# Mutating an antibody Fv against a Lipo-like protein

The target was a Lipo-like protein from Oscillatoriaceae.

Target sequence: MKTIGSVLAIALSTAALINSTTAIAQSPTTATQFSSVSGTVTYRQRIALPPNALVQVQLQDTSKQDTAAVVIGEQIIPTQGRQVPFPFEINYNSNTINPRNTYTVQARIFVDNKLSFINTNSYPVITNGNPNKVEIVVNQVGSSRQPR

The site was a surface of strands and neighboring loops, where nonpolar side chains lay among polar and charged ones. The binder was an antibody Fv with a heavy chain (HC) and a light chain (LC), each numbered sequentially.

Starting design: VH: DVQLQESGPSLVKPSQTLSLTCSVTGDSIALYLWSWIRKFPGNRLEYMGYVFDPTMKVYNPSLKSRISITRDTSKNQYYLDLNSVTTEDTATYYCANGNLEYWGQGTLVTVSA VL: DIVLTQSPATLSVTPGNSVSLSCRASQSIGTFLHWYQQKSHESPRLLIKYATTLESGIPSRFSGSGSGTDFTLSINSVETEDFGMYFCQQSFDLPYTFGGGTKLEIK

A model of the two together, with the target as the first chain:
Amino acid sequence: MKTIGSVLAIALSTAALINSTTAIAQSPTTATQFSSVSGTVTYRQRIALPPNALVQVQLQDTSKQDTAAVVIGEQIIPTQGRQVPFPFEINYNSNTINPRNTYTVQARIFVDNKLSFINTNSYPVITNGNPNKVEIVVNQVGSSRQPR
Amino acid sequence: DVQLQESGPSLVKPSQTLSLTCSVTGDSIALYLWSWIRKFPGNRLEYMGYVFDPTMKVYNPSLKSRISITRDTSKNQYYLDLNSVTTEDTATYYCANGNLEYWGQGTLVTVSA
Amino acid sequence: DIVLTQSPATLSVTPGNSVSLSCRASQSIGTFLHWYQQKSHESPRLLIKYATTLESGIPSRFSGSGSGTDFTLSINSVETEDFGMYFCQQSFDLPYTFGGGTKLEIK
């Protein structure tokens, strides 16, 4: 138990939306179906990340504009000296997707425990003709704010 | 100087919720990750988790169904709630920043009938 | 979870002598290992970050080495203020974990 699940177990502390099913029935019509949203997270600034940087990628239901988004899936990526672009893949139960809802991907990068990059553009996915693969560009949060 | 200080009850009965506050001075908590750690009798340390905002929280899986870490930026505080405690939750509780460089002084919480 | 095993559990030393404390990880964690000192009734104090980097304000008699699975904290010429507990902690993977500690005591 102490070998791998570190990224999954910690990143998905809110994974109440996942329904487990048997491996036999992965049909799109009757059973729990898993699909994925994938892509990359990058920024265009010429800045190297220190080894303690963390990348958070979340698949969210953002249908209600005046309330907090509902997190459907998440991946936390410790960078460990790696640099942009960071690939991600978030699995979700496709049976829980409402075709009338808006789903987006958000990305954040934390440097020395401080939120340092966030996407400023929307990245819609899954519904309304949107793709399941996105290339997310994040932008640096203001550099004149309080240091770590 | 960033300084952290824990506050809350020192005695909690089994099955109740342990609730602690970490007050942070010297800097705003708004853009940083903040952690809770506990030390059991016998010198075993356990990382409990961190918070940034409602959508960025990480909890130790061993505590996932019982733990909640929240914050209030207007008070510059963050909080630990641990539900359904047992005597095995008796420990000294520390707040710390996300990379565990700055720690509070710790508060002993005893869970006893 | 990544298990950190510290040895020895207790180390008795006469002030002025040098010692080494061991921390071994159950899997490779690169250099993502940190060392803390904790004296009775105090909070942990960060000494060494990322295996080898001395934290600001920590005496130069403390040093760290290692990578992968085997790490060492060295104290050159132990002083009386150095007695207490020493813990290693990994930040390679969540949840972060700590070693069981080494008690450094006066001989």
């Amino acid at each position: 138990m102490k070998t791998i699940g570190s990224v999954l177990a910690i990143a998905l502390s809110t994974a109440a939306l996942i329904n487990s099913t048997t491996a036999i029935a992965q049909s799109p019509t009757t059973a729990t179906q898993f699909s994925s949203v994938s892509g990359t997270v990058t920024y265009r600034q010429r800045i190297a990340l220190p080894p303690n940087a963390l990348v958070q990628v979340q698949l969210q239901d953002t249908s209600k504009q005046d309330t907090a988004a509902v997190v459907i899936g998440e991946q936390i990526i410790p960078t460990q000296g790696r640099q942009v672009p960071f690939p991600f893949e978030i699995n979700y139960n496709s049976n829980t997707i409402n075709p009338r809802n808006t789903y987006t991907v958000q990305a954040r990068i934390f440097v020395d425990n401080k939120l340092s990059f966030i996407n400023t553009n929307s990245y819609p996915v899954i519904t309304n003709g949107n793709p399941n693969k996105v290339e997310i560009v994040v932008n640096q949060v203001g550099s004149s704010r309080q240091p770590r | 100087d960033v300084q952290l200080q824990e506050s809350g009850p020192s005695l909690v009965k089994p099955s109740q919720t342990l609730s602690l506050t970490c007050s942070v001075t010297g800097d705003s908590i708004a853009l940083y990750l903040w952690s809770w750690i506990r030390k059991f009798p016998g010198n075993r340390l356990e990382y409990m988790g961190y918070v940034f905002d409602p959508t960025m929280k990480v909890y130790n899986p061993s505590l996932k169904s019982r733990i909640s870490i929240t914050r209030d930026t207007s008070k510059n505080q963050y909080y630990l709630d641990l539900n359904s405690v047992t005597t095995e939750d008796t420990a000294t509780y520390y707040c710390a920043n996300g990379n565990l460089e700055y720690w509070g002084q710790g508060t002993l919480v005893t869970v006893s009938a | 979870d990544i298990v950190l095993t510290q040895s020895p559990a207790t180390l008795s030393v006469t002030p002025g002598n040098s010692v080494s404390l061991s921390c071994r990880a159950s899997q490779s964690i690169g250099t993502f290992l940190h060392w803390y000192q904790q004296k009775s009734h105090e909070s942990p104090r960060l000494l060494i970050k990322y295996a080898t980097t001395l934290e600001s304000g920590i005496p130069s008699r403390f040093s760290g080495s290692g990578s992968g699975t085997d790490f060492t904290l060295s104290i050159n010429s132990v002083e009386t203020e150095d007695f207490g507990m020493y813990f290693c902690q990994q930040s390679f993977d969540l949840p972060y974990t700590f070693g069981g500690g080494t008690k450094l005591e006066i001989k």

At the start, HC CDR-H2 lay against target I76, F110 and L115 and formed a salt bridge with target R108. CDR-H1 and CDR-H3 met target N113 to L115, while the LC touched target P51 and Q80.

All structures and binding effects here, however plausible, were computed rather than measured.

## Step 1: HC F52I / LC F92P

Predicted affinity fell sharply with HC F52I / LC F92P. In the starting design, HC F52 in CDR-H2 rested on target F110 and L115. LC F92 in CDR-L3 lay against target Q80 and hydrogen-bonded to it through its own backbone.

The variant could not be placed reliably. Isoleucine may have covered the nonpolar patch less well than a flat ring, and proline may have distorted the LC loop. The starting design was kept.

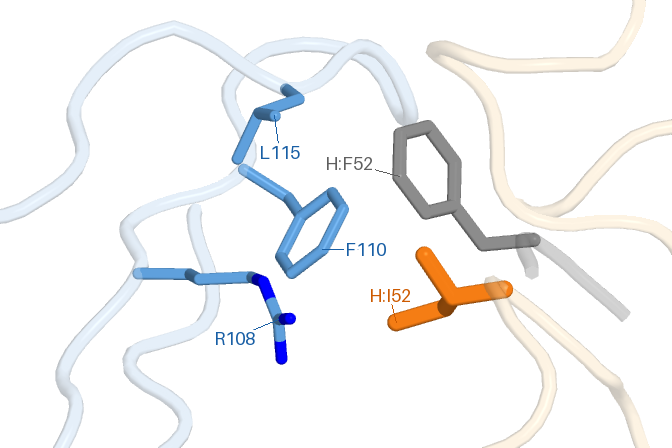
HC F52I is shown with the old side chain in gray, the new one in orange, and target R108, F110 and L115 in blue. Here and below, any dashes link polar atoms that lie close in one sampled model; some don't hold up in repeat predictions, and the text doesn't count them.

## Step 2: LC G30K/F32Y

LC G30K/F32Y, both in CDR-L1, was predicted to improve binding. LC G30 had made no consistent contact, whereas the lysine hydrogen-bonded to the backbone of target Q80. LC Y32 kept the old ring's packing against target P51 and Q80 and added hydrogen bonds to the backbone of target P51 and G81.

Exposed loop backbone plausibly suited these hydrogen-bond donors, although the pose also shifted and neither mutation was tested alone. Both were carried forward in the best design so far.

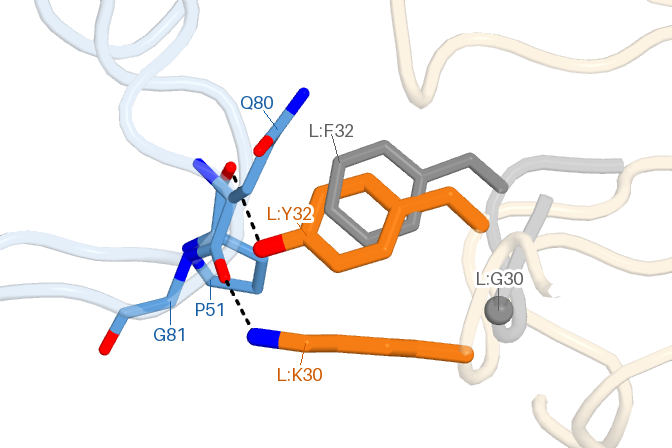
LC G30K/F32Y is shown with target P51, Q80 and G81.

## Step 3: LC Y50S/L94I

With LC Y50S/L94I, predicted binding was greatly reduced. In the best design so far, LC Y50 in CDR-L2 leaned on target P51, and LC L94 in CDR-L3 on target P78.

No dependable structure emerged. Serine probably gave up the contact between ring and proline, while isoleucine, branched nearer the backbone, may have fitted poorly. Both mutations were dropped.

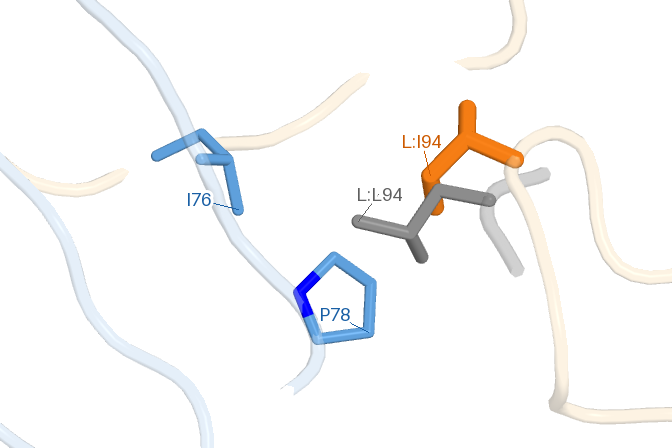
LC L94I is laid onto the earlier design's pose, beside target I76 and P78.

## Step 4: HC Y32H/F52R

HC Y32H/F52R was computed to be strongly unfavorable. HC Y32 in CDR-H1 had packed against target K114, and HC F52 against target F110 and L115.

The new contacts were uncertain. Arginine would bring a positive charge to a nonpolar patch near target R108, and histidine would offer the target lysine a smaller ring. Neither was retained.

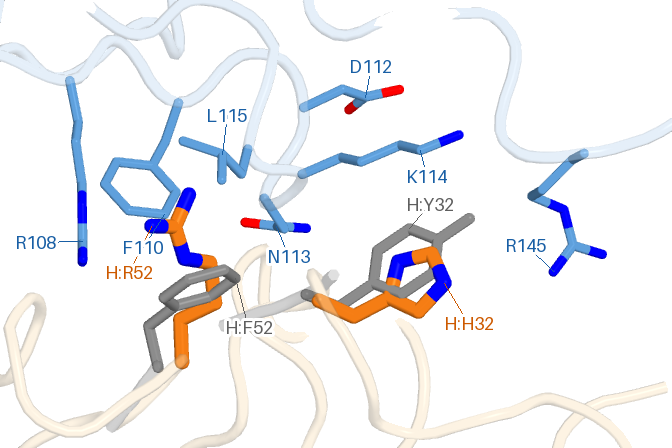
HC Y32H/F52R is overlaid on the earlier pose with target R108, F110, K114, L115 and nearby residues.

## Step 5: HC F52Y / LC Y50W

Predicted affinity fell with HC F52Y / LC Y50W. HC Y52 still met target F110 and L115, and LC W50 kept target P51 while also reaching target N52. LC Y32 gained a hydrogen bond to the backbone of target Q80.

These contacts did not explain the decline, though burying a hydroxyl or accommodating a larger ring may have carried a cost. The step 2 design stayed.

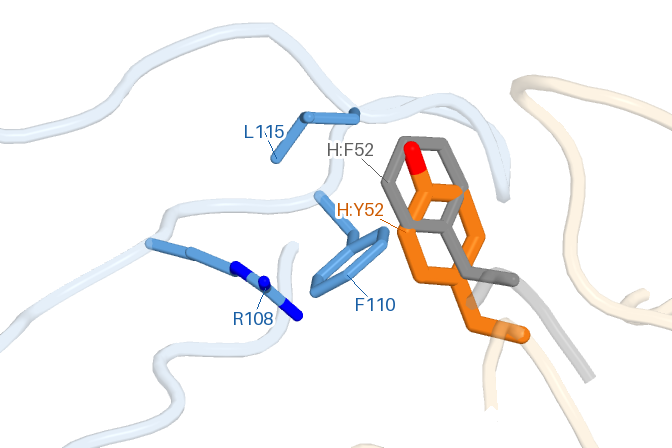
HC F52Y is shown beside target R108, F110 and L115.

## Step 6: HC D53N/N99T

HC D53N/N99T was expected to hurt binding badly. HC D53 in CDR-H2 had formed the salt bridge with target R108. HC N99 in CDR-H3 had held target N113 through packing and through backbone and side-chain hydrogen bonds.

The variant's position was unresolved. A neutral asparagine cannot form the salt bridge, and the shorter threonine may not have reached its partner. The pair was discarded.

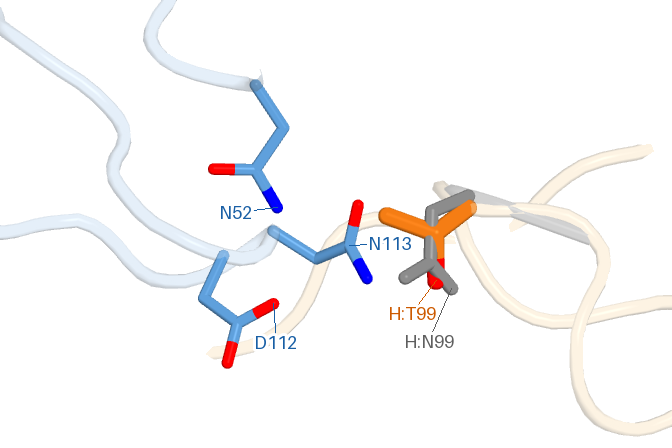
HC N99T is placed on the earlier pose with target N52, D112 and N113.

## Step 7: HC D27G/F52L

HC D27G/F52L was predicted to impair binding severely. HC D27 in CDR-H1 had no lasting target contact, while HC F52 covered target F110 and L115.

No trustworthy arrangement was found. As in step 1, an aliphatic side chain may have been a poor substitute for the ring, but glycine could also have loosened CDR-H1. The best design so far was unchanged.

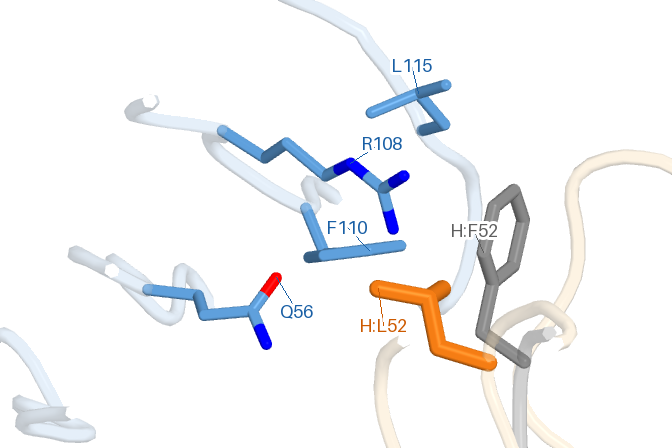
HC F52L is overlaid on the earlier pose with target Q56, R108, F110 and L115.

## Step 8: HC F52Y/T55E

Predicted binding was much reduced by HC F52Y/T55E. Alongside the nonpolar packing of HC F52, HC T55 in CDR-H2 had touched target V71 and hydrogen-bonded to target R108, with its backbone bonded to target Q56 and Q58.

The variant gave no reliable contacts. Because HC F52Y had kept its packing in step 5, the longer, charged glutamate was a plausible source of the larger loss, though it was not isolated. Neither mutation was kept.

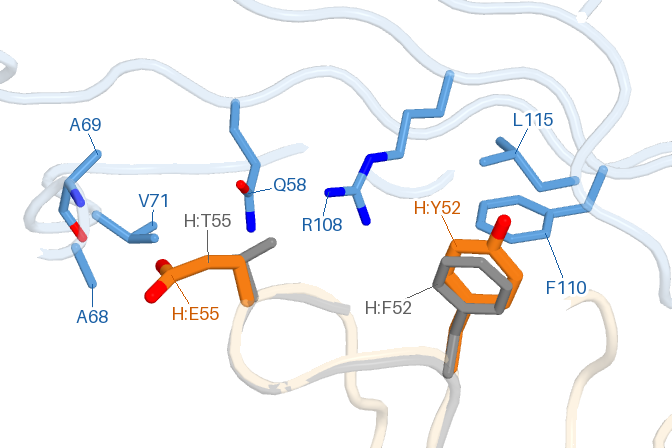
HC F52Y/T55E is laid onto the earlier pose with target residues including Q58, V71, R108, F110 and L115.

## Step 9: HC N97L/G98E

HC N97L/G98E, in CDR-H3, was computed to be highly unfavorable. Both original residues had only grazed target N113, and the variant could not be positioned with confidence, so the contacts explained little. A change in loop shape was one possibility. The pair was set aside.

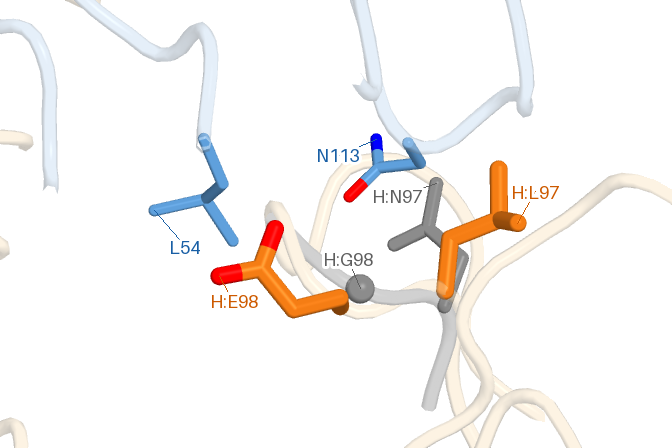
HC N97L/G98E is shown with target L54 and N113.

## Step 10: HC M56F/G98Y

Predicted affinity rose with HC M56F/G98Y. HC F56 in CDR-H2 kept the methionine's packing against target Q56, I76 and F110. Where glycine had only brushed target N113, HC Y98 packed against target L54 and N113 and bonded to the latter through its own backbone.

Elsewhere, HC L31 gained packing with target L115, HC Y32 reached target N113, and HC E101 hydrogen-bonded to that asparagine. HC Y50 lost its packing with target L54, and the hydrogen bonds from HC T55 to target Q56 and from LC K30 to target Q80 disappeared.

Fuller nonpolar coverage and a closer fit around target N113 probably outweighed those losses. Both mutations joined the best design so far.

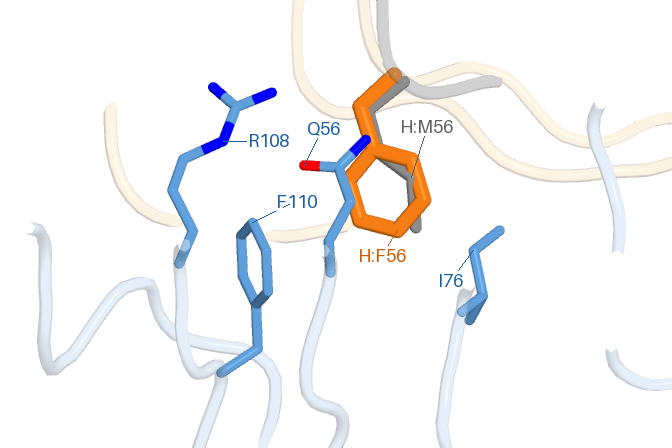
HC M56F is shown with target Q56, I76, R108 and F110, with the old binder laid onto the new pose.

## Step 11: HC L33V/T55I

Predicted affinity fell steeply with HC L33V/T55I. HC L33 in CDR-H1 had rested on target F110 and paired backbone to backbone with target N113. HC T55 had touched target V71 and hydrogen-bonded to target Q58 and R108.

The resulting complex was poorly defined. Valine may have been too short to maintain the packing, and isoleucine lacked threonine's hydroxyl. Like glutamate in step 8, it may also have been too large. The step 10 design was retained.

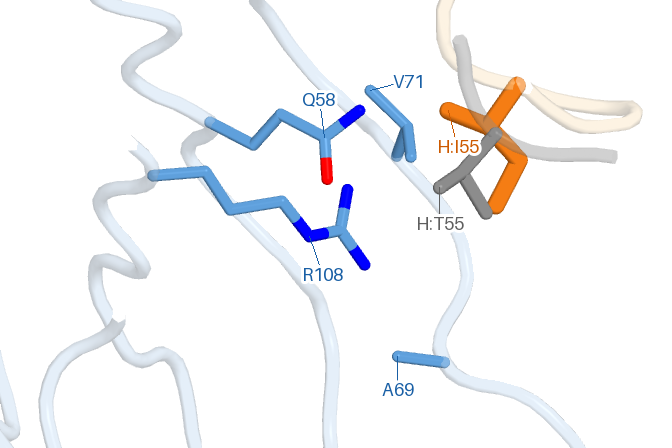
HC T55I is shown with target Q58, A69, V71 and R108.

## Step 12: HC Y32M/V58L

HC Y32M/V58L was expected to hurt binding substantially. HC Y32 had lain against target N113 and K114, while HC V58 in CDR-H2 scarcely reached target I76.

The new geometry was uncertain. Methionine, like histidine in step 4, may have failed to replace tyrosine's broad surface, but the leucine could equally have been responsible. Both were dropped.

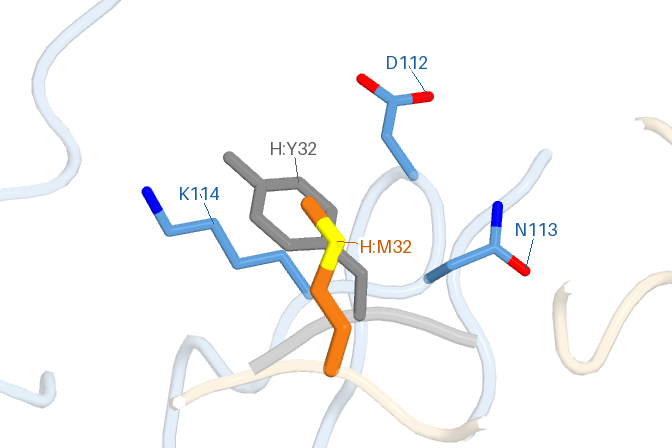
HC Y32M is shown beside target D112, N113 and K114.

## Step 13: HC V58L/E101Q

With HC V58L/E101Q, predicted binding was sharply reduced. HC V58 had sat at the edge of target I76, and HC E101 in CDR-H3 had hydrogen-bonded to target N113.

No convincing placement resulted. Neutral glutamine may have been a weaker hydrogen-bond acceptor, although the recurrence of HC V58L also cast suspicion on leucine. Neither was carried forward.

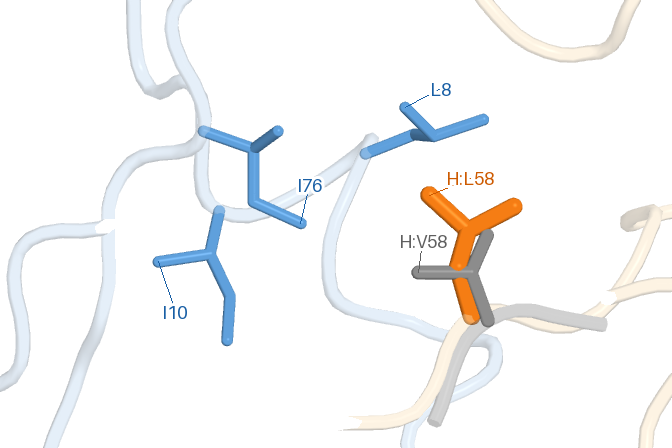
HC V58L is shown with target L8, I10 and I76.

## Step 14: HC L31M/Y50F

HC L31M/Y50F was predicted to improve binding greatly. HC M31 in CDR-H1 kept leucine's packing against target K114 and L115 and its backbone pairing with the latter. In CDR-H2, HC Y50 had only skimmed target L54 and I76, whereas HC F50 packed against target L54.

Hydrogen bonds were regained from the HC T55 backbone to target Q56, and from LC K30 and LC Y32 to the backbone of target Q80 and P51, respectively. Removing a hydroxyl beside nonpolar residues may have let the interface settle, and methionine's flexibility may have helped. Their shares could not be separated, and both were kept.

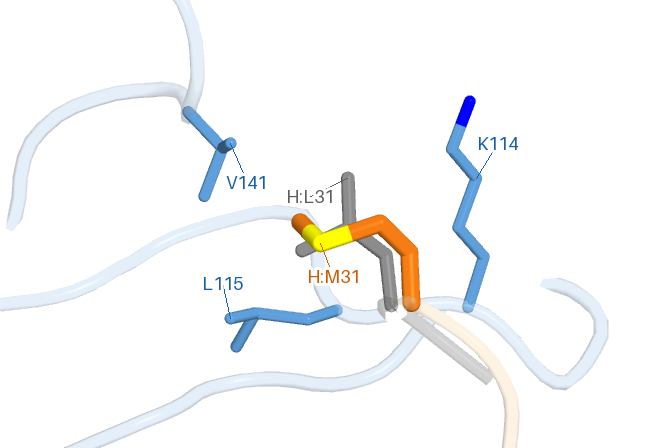
HC L31M is shown with target K114, L115 and V141.

## The final design

The step 14 design was the best overall, with predicted binding far better than at the start. It carried HC L31M/Y50F/M56F/G98Y and LC G30K/F32Y, and its interface was modelled with confidence.

Final design: VH: DVQLQESGPSLVKPSQTLSLTCSVTGDSIAMYLWSWIRKFPGNRLEYMGFVFDPTFKVYNPSLKSRISITRDTSKNQYYLDLNSVTTEDTATYYCANYNLEYWGQGTLVTVSA VL: DIVLTQSPATLSVTPGNSVSLSCRASQSIKTYLHWYQQKSHESPRLLIKYATTLESGIPSRFSGSGSGTDFTLSINSVETEDFGMYFCQQSFDLPYTFGGGTKLEIK

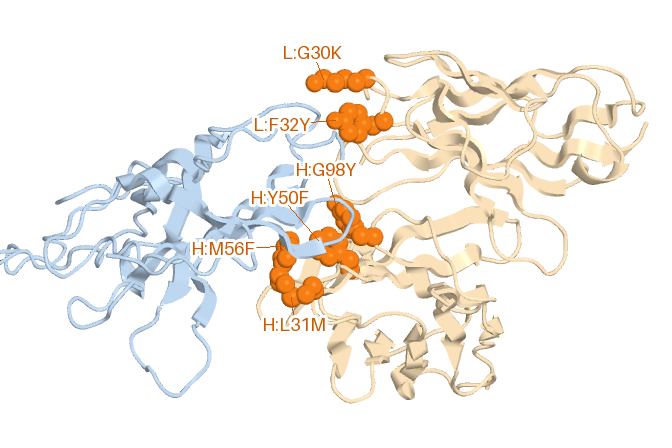
The whole final complex is shown with the target in pale blue, the binder in pale orange, and side chains that differ from the start as orange spheres.

## What this target wants from a binder

The predictions favored aromatic coverage of target L54, I76, F110 and L115, supplied by HC F50, F52, F56 and Y98. Beside that patch, they favored acidic HC D53 and small, hydroxyl-bearing HC T55 facing target R108.

Along target N113 to L115, the preferred design combined backbone pairing and nonpolar packing from HC M31 and L33, a ring at HC Y32, and hydrogen bonds from HC Y98, N99 and E101. Around target P51, P78, Q80 and G81, it used donors at LC K30 and Y32, with packing from LC Y50, F92 and L94.

The predictions argued most consistently against replacing HC F52, since every variant that did so fared worse. They also disfavored pairs that shrank or removed contacting rings, neutralized HC D53 or E101, enlarged HC T55 or V58, or introduced HC N97L/G98E. Because every mutation came with a partner, these preferences for single positions remained inferences.